The target is a cytochrome c domain-containing protein from Pseudomonadota, and the binder is a nanobody (VHH). The site is mostly helical, with neighbouring loops completing a surface of mixed nonpolar, polar and charged residues.

Target sequence: MFLTQSFQLRSWGVFLGMWICALSQGHAADVKAGQVKAGMCATCHGANGLSTMPNAPHLAGQPAIYIEEQLKQYRSGKRSNEVMAVMAKPLTDKEIEDLAAWYASIPIEVGQPR

Starting nanobody: EVQLQASGGGLVQAGGSLRLSCAASRSLSSLIYMGWYRQAPGKQRELVASIFSNGDTYYPDSVKGRFAISRDNAENTVYLQMNSLKPEDTAVYYCNTLTGDLRLFWGQGTQVTVSS

Here is the predicted structure of the unmutated complex.
Amino acid sequence: MFLTQSFQLRSWGVFLGMWICALSQGHAADVKAGQVKAGMCATCHGANGLSTMPNAPHLAGQPAIYIEEQLKQYRSGKRSNEVMAVMAKPLTDKEIEDLAAWYASIPIEVGQPR
Amino acid sequence: EVQLQASGGGLVQAGGSLRLSCAASRSLSSLIYMGWYRQAPGKQRELVASIFSNGDTYYPDSVKGRFAISRDNAENTVYLQMNSLKPEDTAVYYCNTLTGDLRLFWGQGTQVTVSS
Repeated sequence: MFLTQSFQLRSWGVFLGMWICALSQGHAADVKAGQVKAGMCATCHGANGLSTMPNAPHLAGQPAIYIEEQLKQYRSGKRSNEVMAVMAKPLTDKEIEDLAAWYASIPIEVGQPR
Repeated sequence: EVQLQASGGGLVQAGGSLRLSCAASRSLSSLIYMGWYRQAPGKQRELVASIFSNGDTYYPDSVKGRFAISRDNAENTVYLQMNSLKPEDTAVYYCNTLTGDLRLFWGQGTQVTVSS
């Protein structure tokens, strides 16, 4: 009796189709939604991810995984920055994924170093 | 430089309502964020409401459904409507703002006391 219950709980974690997969299911990252949401970021990071602010990095072309992890860390407080904590706090996981996809989709070209 | 004036605090019975005001010395359209925070004695300051330039708002679960942030661009003022107040809402309430040059500015606190 316990073995079948435990086995179903483990299978539940793997097959998650009924509960957690359904909750986390719903979308590939949406680049267009990310672009719209990036409007709240543009004052500091630039509308195309090229910042004109000395303390705001360029975001254009950064890897989506990196952007996603940094936003989650700002939101949780694991990465400290008073301004980014304010900006990241209201973001949902969906919005973070979409923002990351938008900025990562922006092409960049590297100029020759001097 | 932005100066913020928070007001509207006071004493209220549990279950009552208050509206806090935060008047800004600059047009709200030049600000990317306005927030309300509270600090109870012996506790750390915590966020209770925020509003962004695009109109998005955020509330932690402890106040969601009871507190509402809004802005009046003509008066350069952000409001915090606090309903169904509880004794645990007793704190000094502060507003802050973020300008486009990545600077945060804080207002003076206003005391809110909720009696049981």

Numbering runs sequentially along each chain, without an antibody scheme. All structures and binding effects described here are computed, and none is measured. The starting nanobody cannot be placed on the target with any confidence, and it serves as the current lead until a swap improves on it.

## Round 1: position 96

With p.Asn96Arg in CDR3, predicted affinity is higher. The model now settles on a pose, in which Arg96 forms a salt bridge with the target's Glu82. Arginine brings reach and a positive charge that asparagine lacks, which plausibly helps fix the nanobody against this acidic spot. The variant becomes the current lead.

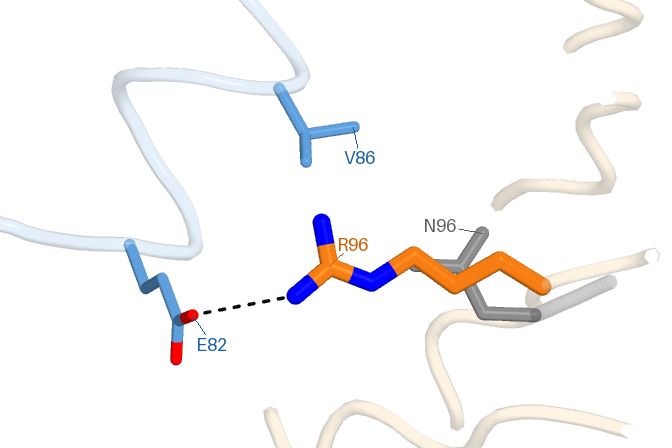
The p.Asn96Arg swap beside target Glu82 and Val86, with the old side chain in gray, the new one in orange and target residues in blue. Throughout, dashed lines are the polar contacts of just the one model drawn; some don't hold up in repeat predictions, and the text doesn't count them.

## Round 2: position 104

The CDR3 swap p.Leu104Gln is predicted to be deleterious. Leu104 lies against the target's Glu82, Val83 and Val86, whereas the glutamine variant has no reliable placement. The valines offer no side-chain hydrogen bonds to an amide, so a polar residue is probably a poor match. Leucine stays.

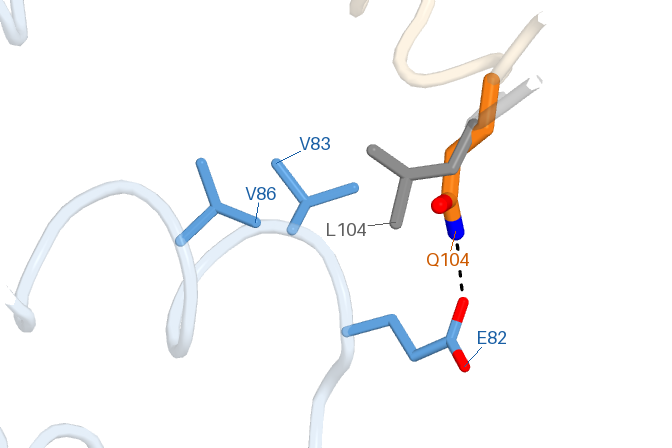
The p.Leu104Gln swap with target Glu82, Val83 and Val86.

## Round 3: position 102

For p.Leu102Phe, also in CDR3, predicted binding is about the same. Leucine touches the target's Met53 and Val83. The ring keeps Met53 and gives up Val83, reaching target Cys44, Asn55 and Ala56 instead. The wider footprint brings no evident benefit, and the swap is not kept.

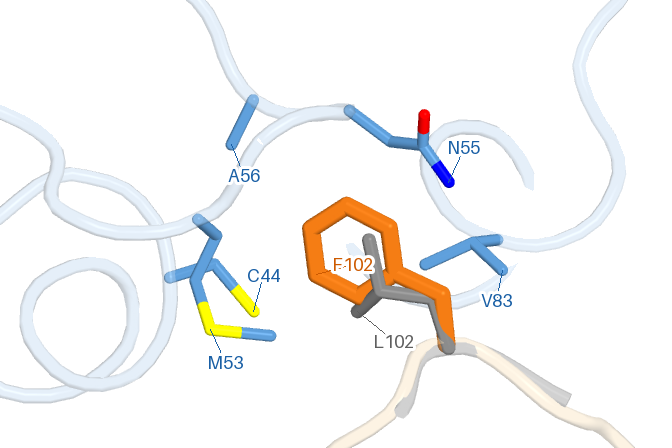
The p.Leu102Phe swap among target Cys44, Met53, Asn55, Ala56 and Val83.

## Round 4: positions 102 and 104

Predicted binding is weaker with p.Leu102Phe + p.Leu104Gly. Phe102 covers target Cys44, Met53, Asn55 and Ala56, this time retaining Val83, and the binder's Leu98 picks up target Val86. Gly104, however, only grazes target Glu82 and leaves the valines that leucine covered. Since the phenylalanine alone is neutral, removal of the Leu104 side chain is the likely cost. Neither swap is kept.

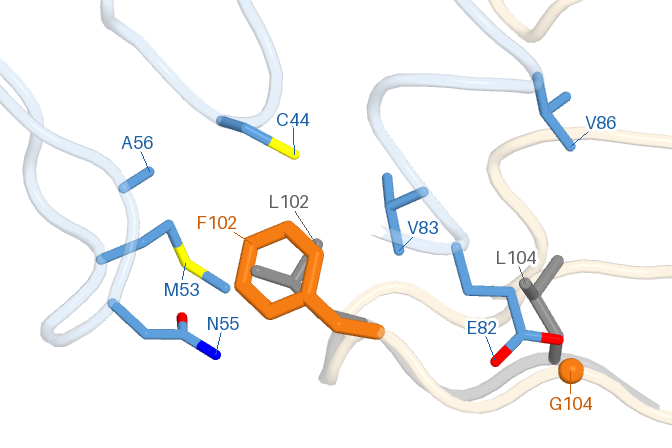
The p.Leu102Phe + p.Leu104Gly pair with target Cys44, Met53, Asn55, Ala56, Glu82, Val83 and Val86.

## Round 5: positions 52 and 100

Combining p.Phe52Ile + p.Gly100Ser lowers predicted affinity. In CDR2, Phe52 spans the target's Met40, Met87 and Pro90, while isoleucine reaches only Met40. In CDR3, Ser100 brushes target Met53 just as glycine does, and the binder's Leu102 loses target Val83. Reduced packing may contribute, but the effects of the two swaps cannot be separated. The current lead is unchanged.

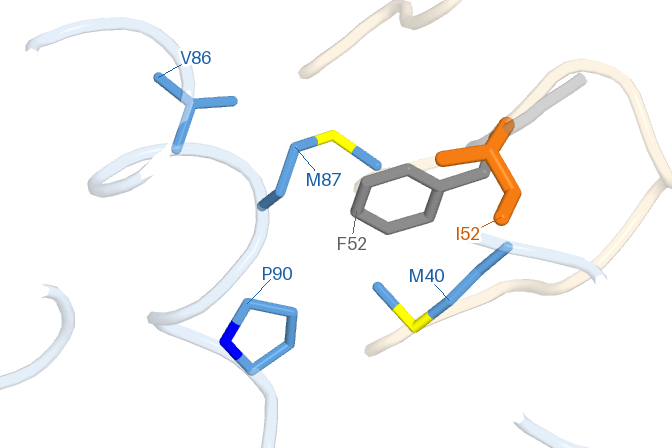
The p.Phe52Ile swap near target Met40, Val86, Met87 and Pro90.

## Round 6: positions 53 and 102

With p.Ser53Glu + p.Leu102Met, predicted binding is much stronger. In CDR2, the binder's Ser53 hardly reaches target Thr43, but the longer glutamate forms a hydrogen bond to it. Met102 leaves target Val83 and settles against Cys44, Met53, Asn55 and Ala56, where a flexible, unbranched side chain may adapt well to the loop. Elsewhere, binder Tyr58 gains target Lys89, and binder Leu98 gains target Met87.

Phenylalanine at 102 reaches the same residues without benefit, so simply touching that patch is not enough. The gain could come from methionine's fit, the new hydrogen bond or both. The two swaps are carried forward together.

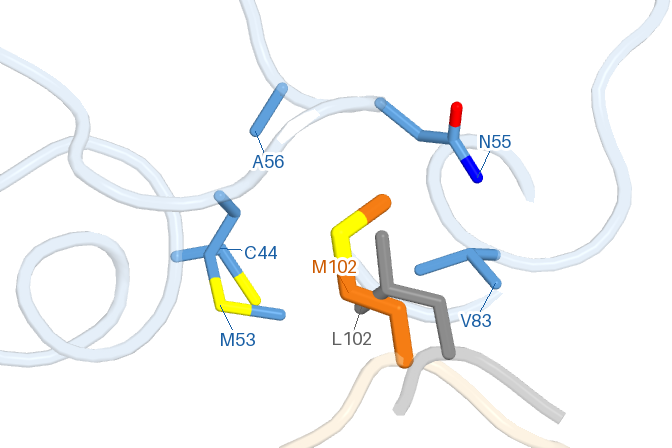
The p.Leu102Met swap among target Cys44, Met53, Asn55, Ala56 and Val83.

## Round 7: positions 33 and 54

The pair p.Tyr33Phe + p.Asn54Ile is predicted to be neutral. Either ring at CDR1 position 33 rests on target Val86, suggesting that the hydroxyl matters little here. In CDR2, Ile54 turns asparagine's glancing contact with target Met40 into packing against Gly39 and Met40, without a net gain. Neither is adopted in this round.

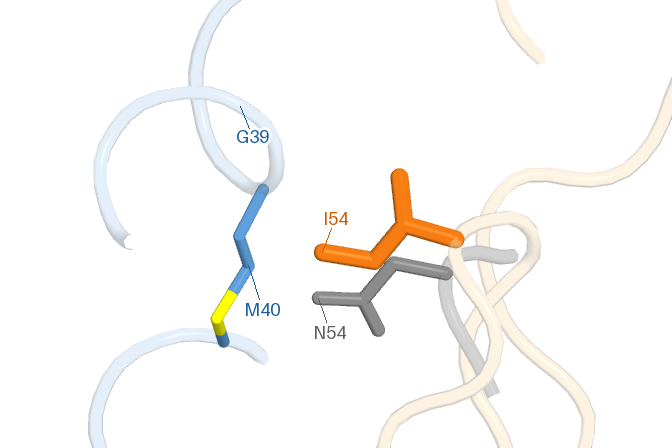
The p.Asn54Ile swap beside target Gly39 and Met40.

## Round 8: positions 96 and 100

Predicted affinity is far lower for p.Arg96Phe + p.Gly100Ser. Phe96 leans on target Val86 but cannot replace the salt bridge to Glu82, and Ser100 remains at the fringe of the interface. Binder Asp56 also loses its salt bridge to target Lys37, while binder Ile32 and Phe52 lose target Met87 and Pro90, respectively.

New packing of binder Tyr33 on target Met87, and of binder Leu104 on target Val86, does not compensate. The lost charge pairs are the most plausible cause, although the serine may share the blame. Both swaps are dropped.

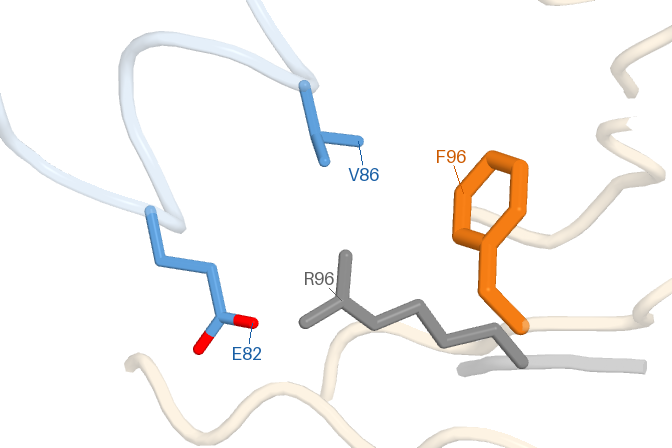
The p.Arg96Phe swap with target Glu82 and Val86.

## Round 9: position 98

On its own, p.Leu98Ser in CDR3 is predicted to be strongly deleterious. Leu98 sits against the target's Val83 and Met87, whereas serine scarcely reaches Val83. Binder Met102 also slips away from target Ala56. A small hydroxyl side chain presumably leaves this hydrophobic stretch of helix poorly covered. Leu98 is retained.

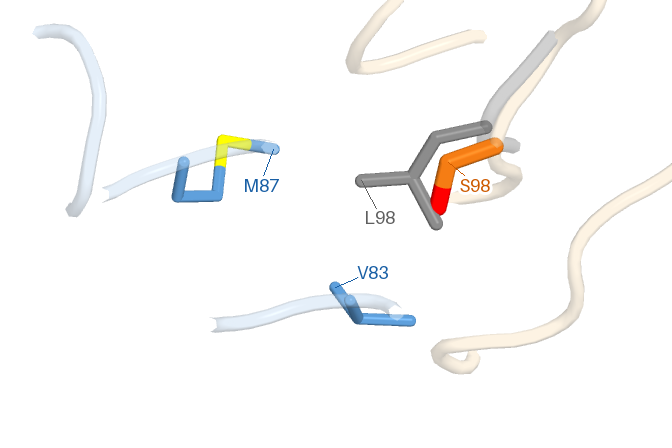
The p.Leu98Ser swap facing target Val83 and Met87.

## Round 10: positions 54 and 96

With p.Asn54Arg + p.Arg96His, predicted binding is weaker. Where asparagine only skims target Met40, Arg54 lies along target Gly39 and hydrogen bonds to its backbone. His96 loses the salt bridge to target Glu82 and makes just a faint contact with Val86. Histidine is shorter than arginine and mostly uncharged at neutral pH, so the lost bridge probably outweighs the new bond. The current lead stands.

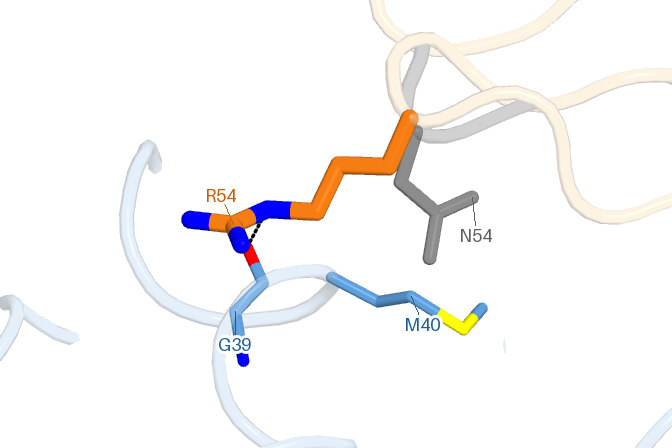
The p.Asn54Arg swap beside target Gly39 and Met40.

## Round 11: position 58

The CDR2 swap p.Tyr58Met gives lower predicted affinity. Tyrosine contacts both Lys89 and Pro90 of the target, and methionine keeps only the proline. A broad ring likely makes a better platform for the proline ring and the lysine's aliphatic stem than a thin, flexible chain does. Tyr58 stays.

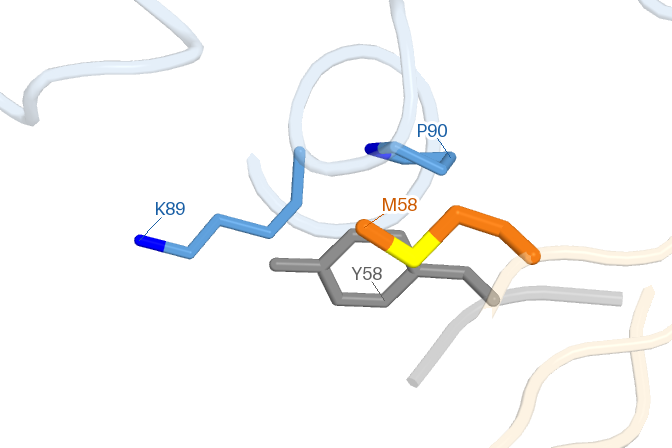
The p.Tyr58Met swap with target Lys89 and Pro90.

## Round 12: positions 32 and 104

For p.Ile32Leu + p.Leu104Asn, predicted binding is much weaker. In CDR1, Leu32 keeps target Thr43 but loses Met87, which binder Leu98 also lets go. Asn104 makes only marginal contact with target Glu82 and Val83, where leucine packs. Binder Phe52 and Met102 gain target Val86 and Val83, respectively, without rescuing the design.

A polar residue at 104 again accompanies a loss, though the uncovering of target Met87 could matter too. Neither swap is kept.

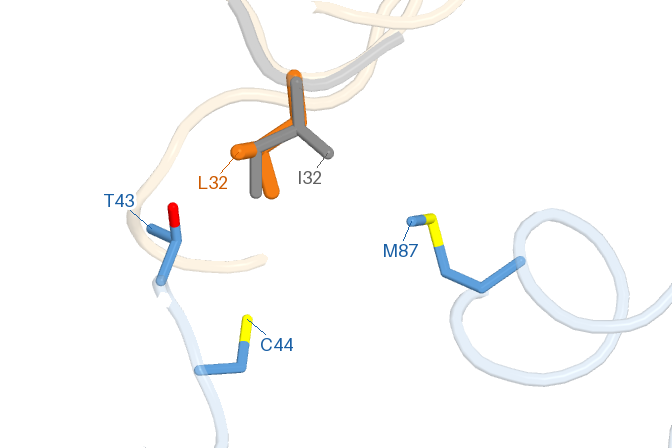
The p.Ile32Leu swap near target Thr43, Cys44 and Met87.

## Round 13: position 54

Tried alone, p.Asn54Ile leaves predicted affinity essentially unchanged. As in round 7, isoleucine lies against target Gly39 and Met40, where asparagine merely brushes Met40. The contacts do not explain why the extra packing earns nothing. The current lead keeps its asparagine.

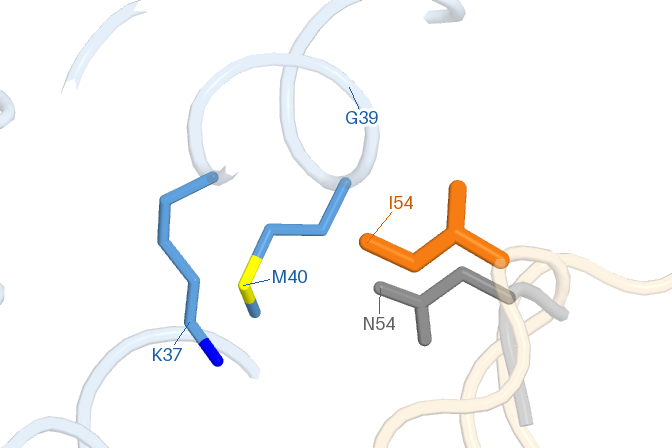
The p.Asn54Ile swap with target Lys37, Gly39 and Met40.

## Round 14: positions 52 and 54

The pair p.Phe52Ser + p.Asn54Ile is predicted to be beneficial. Ile54 again meets target Gly39 and Met40. Ser52 gives up the ring's packing on target Met40, Met87 and Pro90, retaining only a light touch on Met40. Around it, binder Tyr33 gains target Met87 and binder Leu104 gains target Val86, while binder Ile32, Tyr58 and Met102 lose target Met87, Lys89 and Ala56, respectively.

Because Ile54 alone is neutral, the serine makes the difference, at least in this pairing. A small residue may let its neighbours seat better, in a way that the branched isoleucine of round 5 might not, but the contacts alone do not account for the gain. Both swaps enter the current lead.

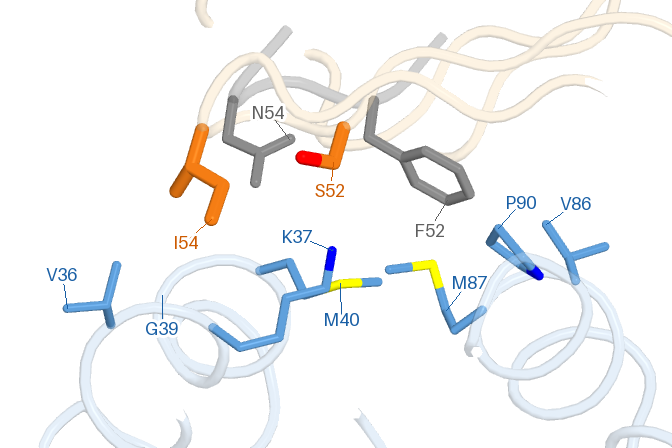
The p.Phe52Ser + p.Asn54Ile pair with target Val36, Lys37, Gly39, Met40, Val86, Met87 and Pro90.

## Round 15: position 100

Predicted binding is about the same with p.Gly100Asp. Glycine is just within reach of target Thr43, Cys44 and Met53, and aspartate only skirts Thr43 and Met53. The carboxylate seems to be tolerated without finding a partner. Glycine remains.

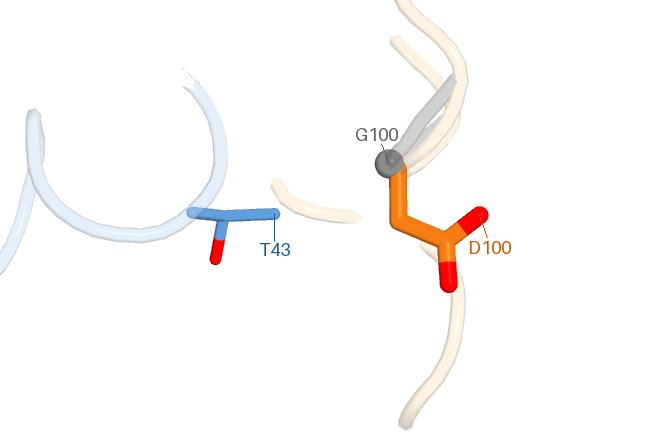
The p.Gly100Asp swap near target Thr43.

## Round 16: positions 32 and 54

With p.Ile32Asp + p.Ile54Leu, predicted affinity is far lower. Leu54 meets target Gly39 and Met40 as isoleucine does. Asp32 keeps the packing on target Thr43 and adds a hydrogen bond to it, but binder Glu53 loses its own bond to that threonine, and binder Tyr33 loses target Met87.

Two carboxylates may be competing for one partner, with an added cost for partly burying a charge. That points to Asp32, although the leucine is not tested separately. Both are discarded.

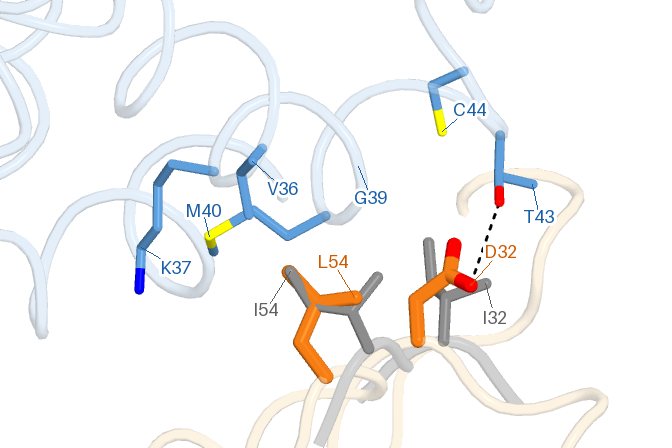
The p.Ile32Asp + p.Ile54Leu pair with target Val36, Lys37, Gly39, Met40, Thr43 and Cys44.

## Round 17: positions 53 and 100

Together, p.Glu53Arg + p.Gly100Ala are predicted to be deleterious. The binder's Arg53 still hydrogen bonds to target Thr43, and Ala100 has the same slight contacts as glycine with target Thr43, Cys44 and Met53. The contacts therefore offer no explanation. Charge reversal or reduced backbone freedom could be responsible, and the current lead stays as it is.

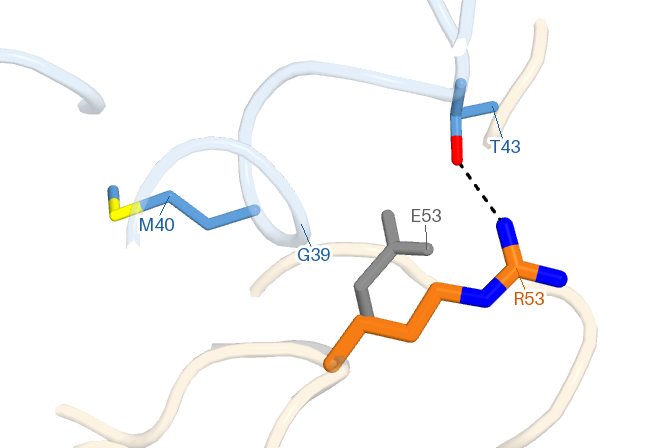
The p.Glu53Arg swap beside target Gly39, Met40 and Thr43.

## Round 18: position 104

The swap p.Leu104Tyr makes predicted binding much weaker. Leucine fits against target Glu82, Val83 and Val86, while the tyrosine variant yields no trustworthy pose. Its ring may be too bulky for the space. Taken with glutamine, glycine and asparagine, this suggests that both size and nonpolar character matter here. Leu104 is kept.

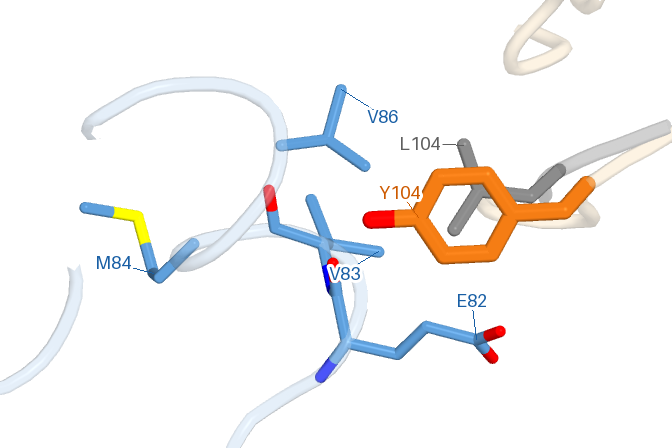
The p.Leu104Tyr variant laid onto the current lead's pose, with target Glu82, Val83, Met84 and Val86.

## The resulting design

The best design overall comes from round 14 and carries p.Phe52Ser + p.Ser53Glu + p.Asn54Ile + p.Asn96Arg + p.Leu102Met. Its predicted binding is much stronger than that of the starting nanobody, and its interface is modelled with confidence.

Final sequence: EVQLQASGGGLVQAGGSLRLSCAASRSLSSLIYMGWYRQAPGKQRELVASISEIGDTYYPDSVKGRFAISRDNAENTVYLQMNSLKPEDTAVYYCRTLTGDMRLFWGQGTQVTVSS

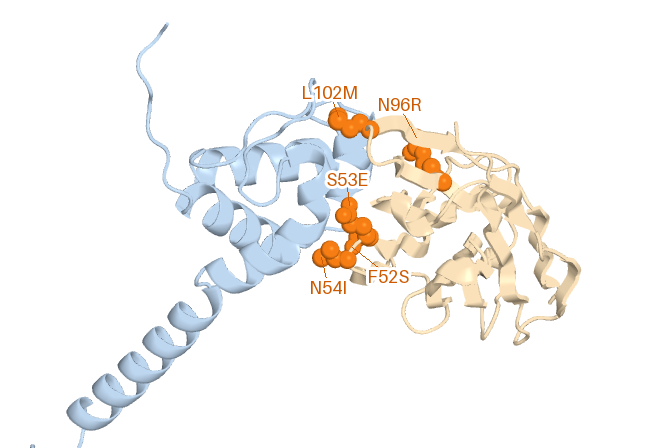
The whole final complex, with the target in pale blue, the binder in pale orange and side chains that differ from the start as orange spheres.

## What this target wants from a binder

The predictions favor a CDR3 that combines a charge pair with aliphatic packing along the target helix bearing Glu82, Val83, Val86 and Met87. On the binder, that means a long, positive Arg96 to meet the glutamate, with Leu98 and Leu104 covering the nonpolar surface beside it. Aromatic residues extend the cover: binder Tyr33 lies on target Val86 and Met87, and binder Tyr58 on target Pro90.

Across the rest of the site, they favor binder Glu53 bonded to target Thr43 together with binder Met102 against target Cys44, Met53 and Asn55, a benefit seen only as a pair. A small Ser52 is preferred when Ile54 accompanies it, the latter resting on target Gly39 and Met40. Binder Ile32 on target Thr43, and the salt bridge from binder Asp56 to target Lys37, complete the modelled interface. Nothing tried at binder position 100 shows an advantage over glycine.

The predictions argue against a small polar residue at binder position 98, a polar, tiny or bulky one at 104, and methionine in place of the ring at 58. On the less direct evidence of paired swaps, they also disfavor removing the charge at 96 or placing an acid at 32. An added contact is not in itself a reason to keep a swap, particularly if it comes at the expense of the Arg96 salt bridge or the leucine packing.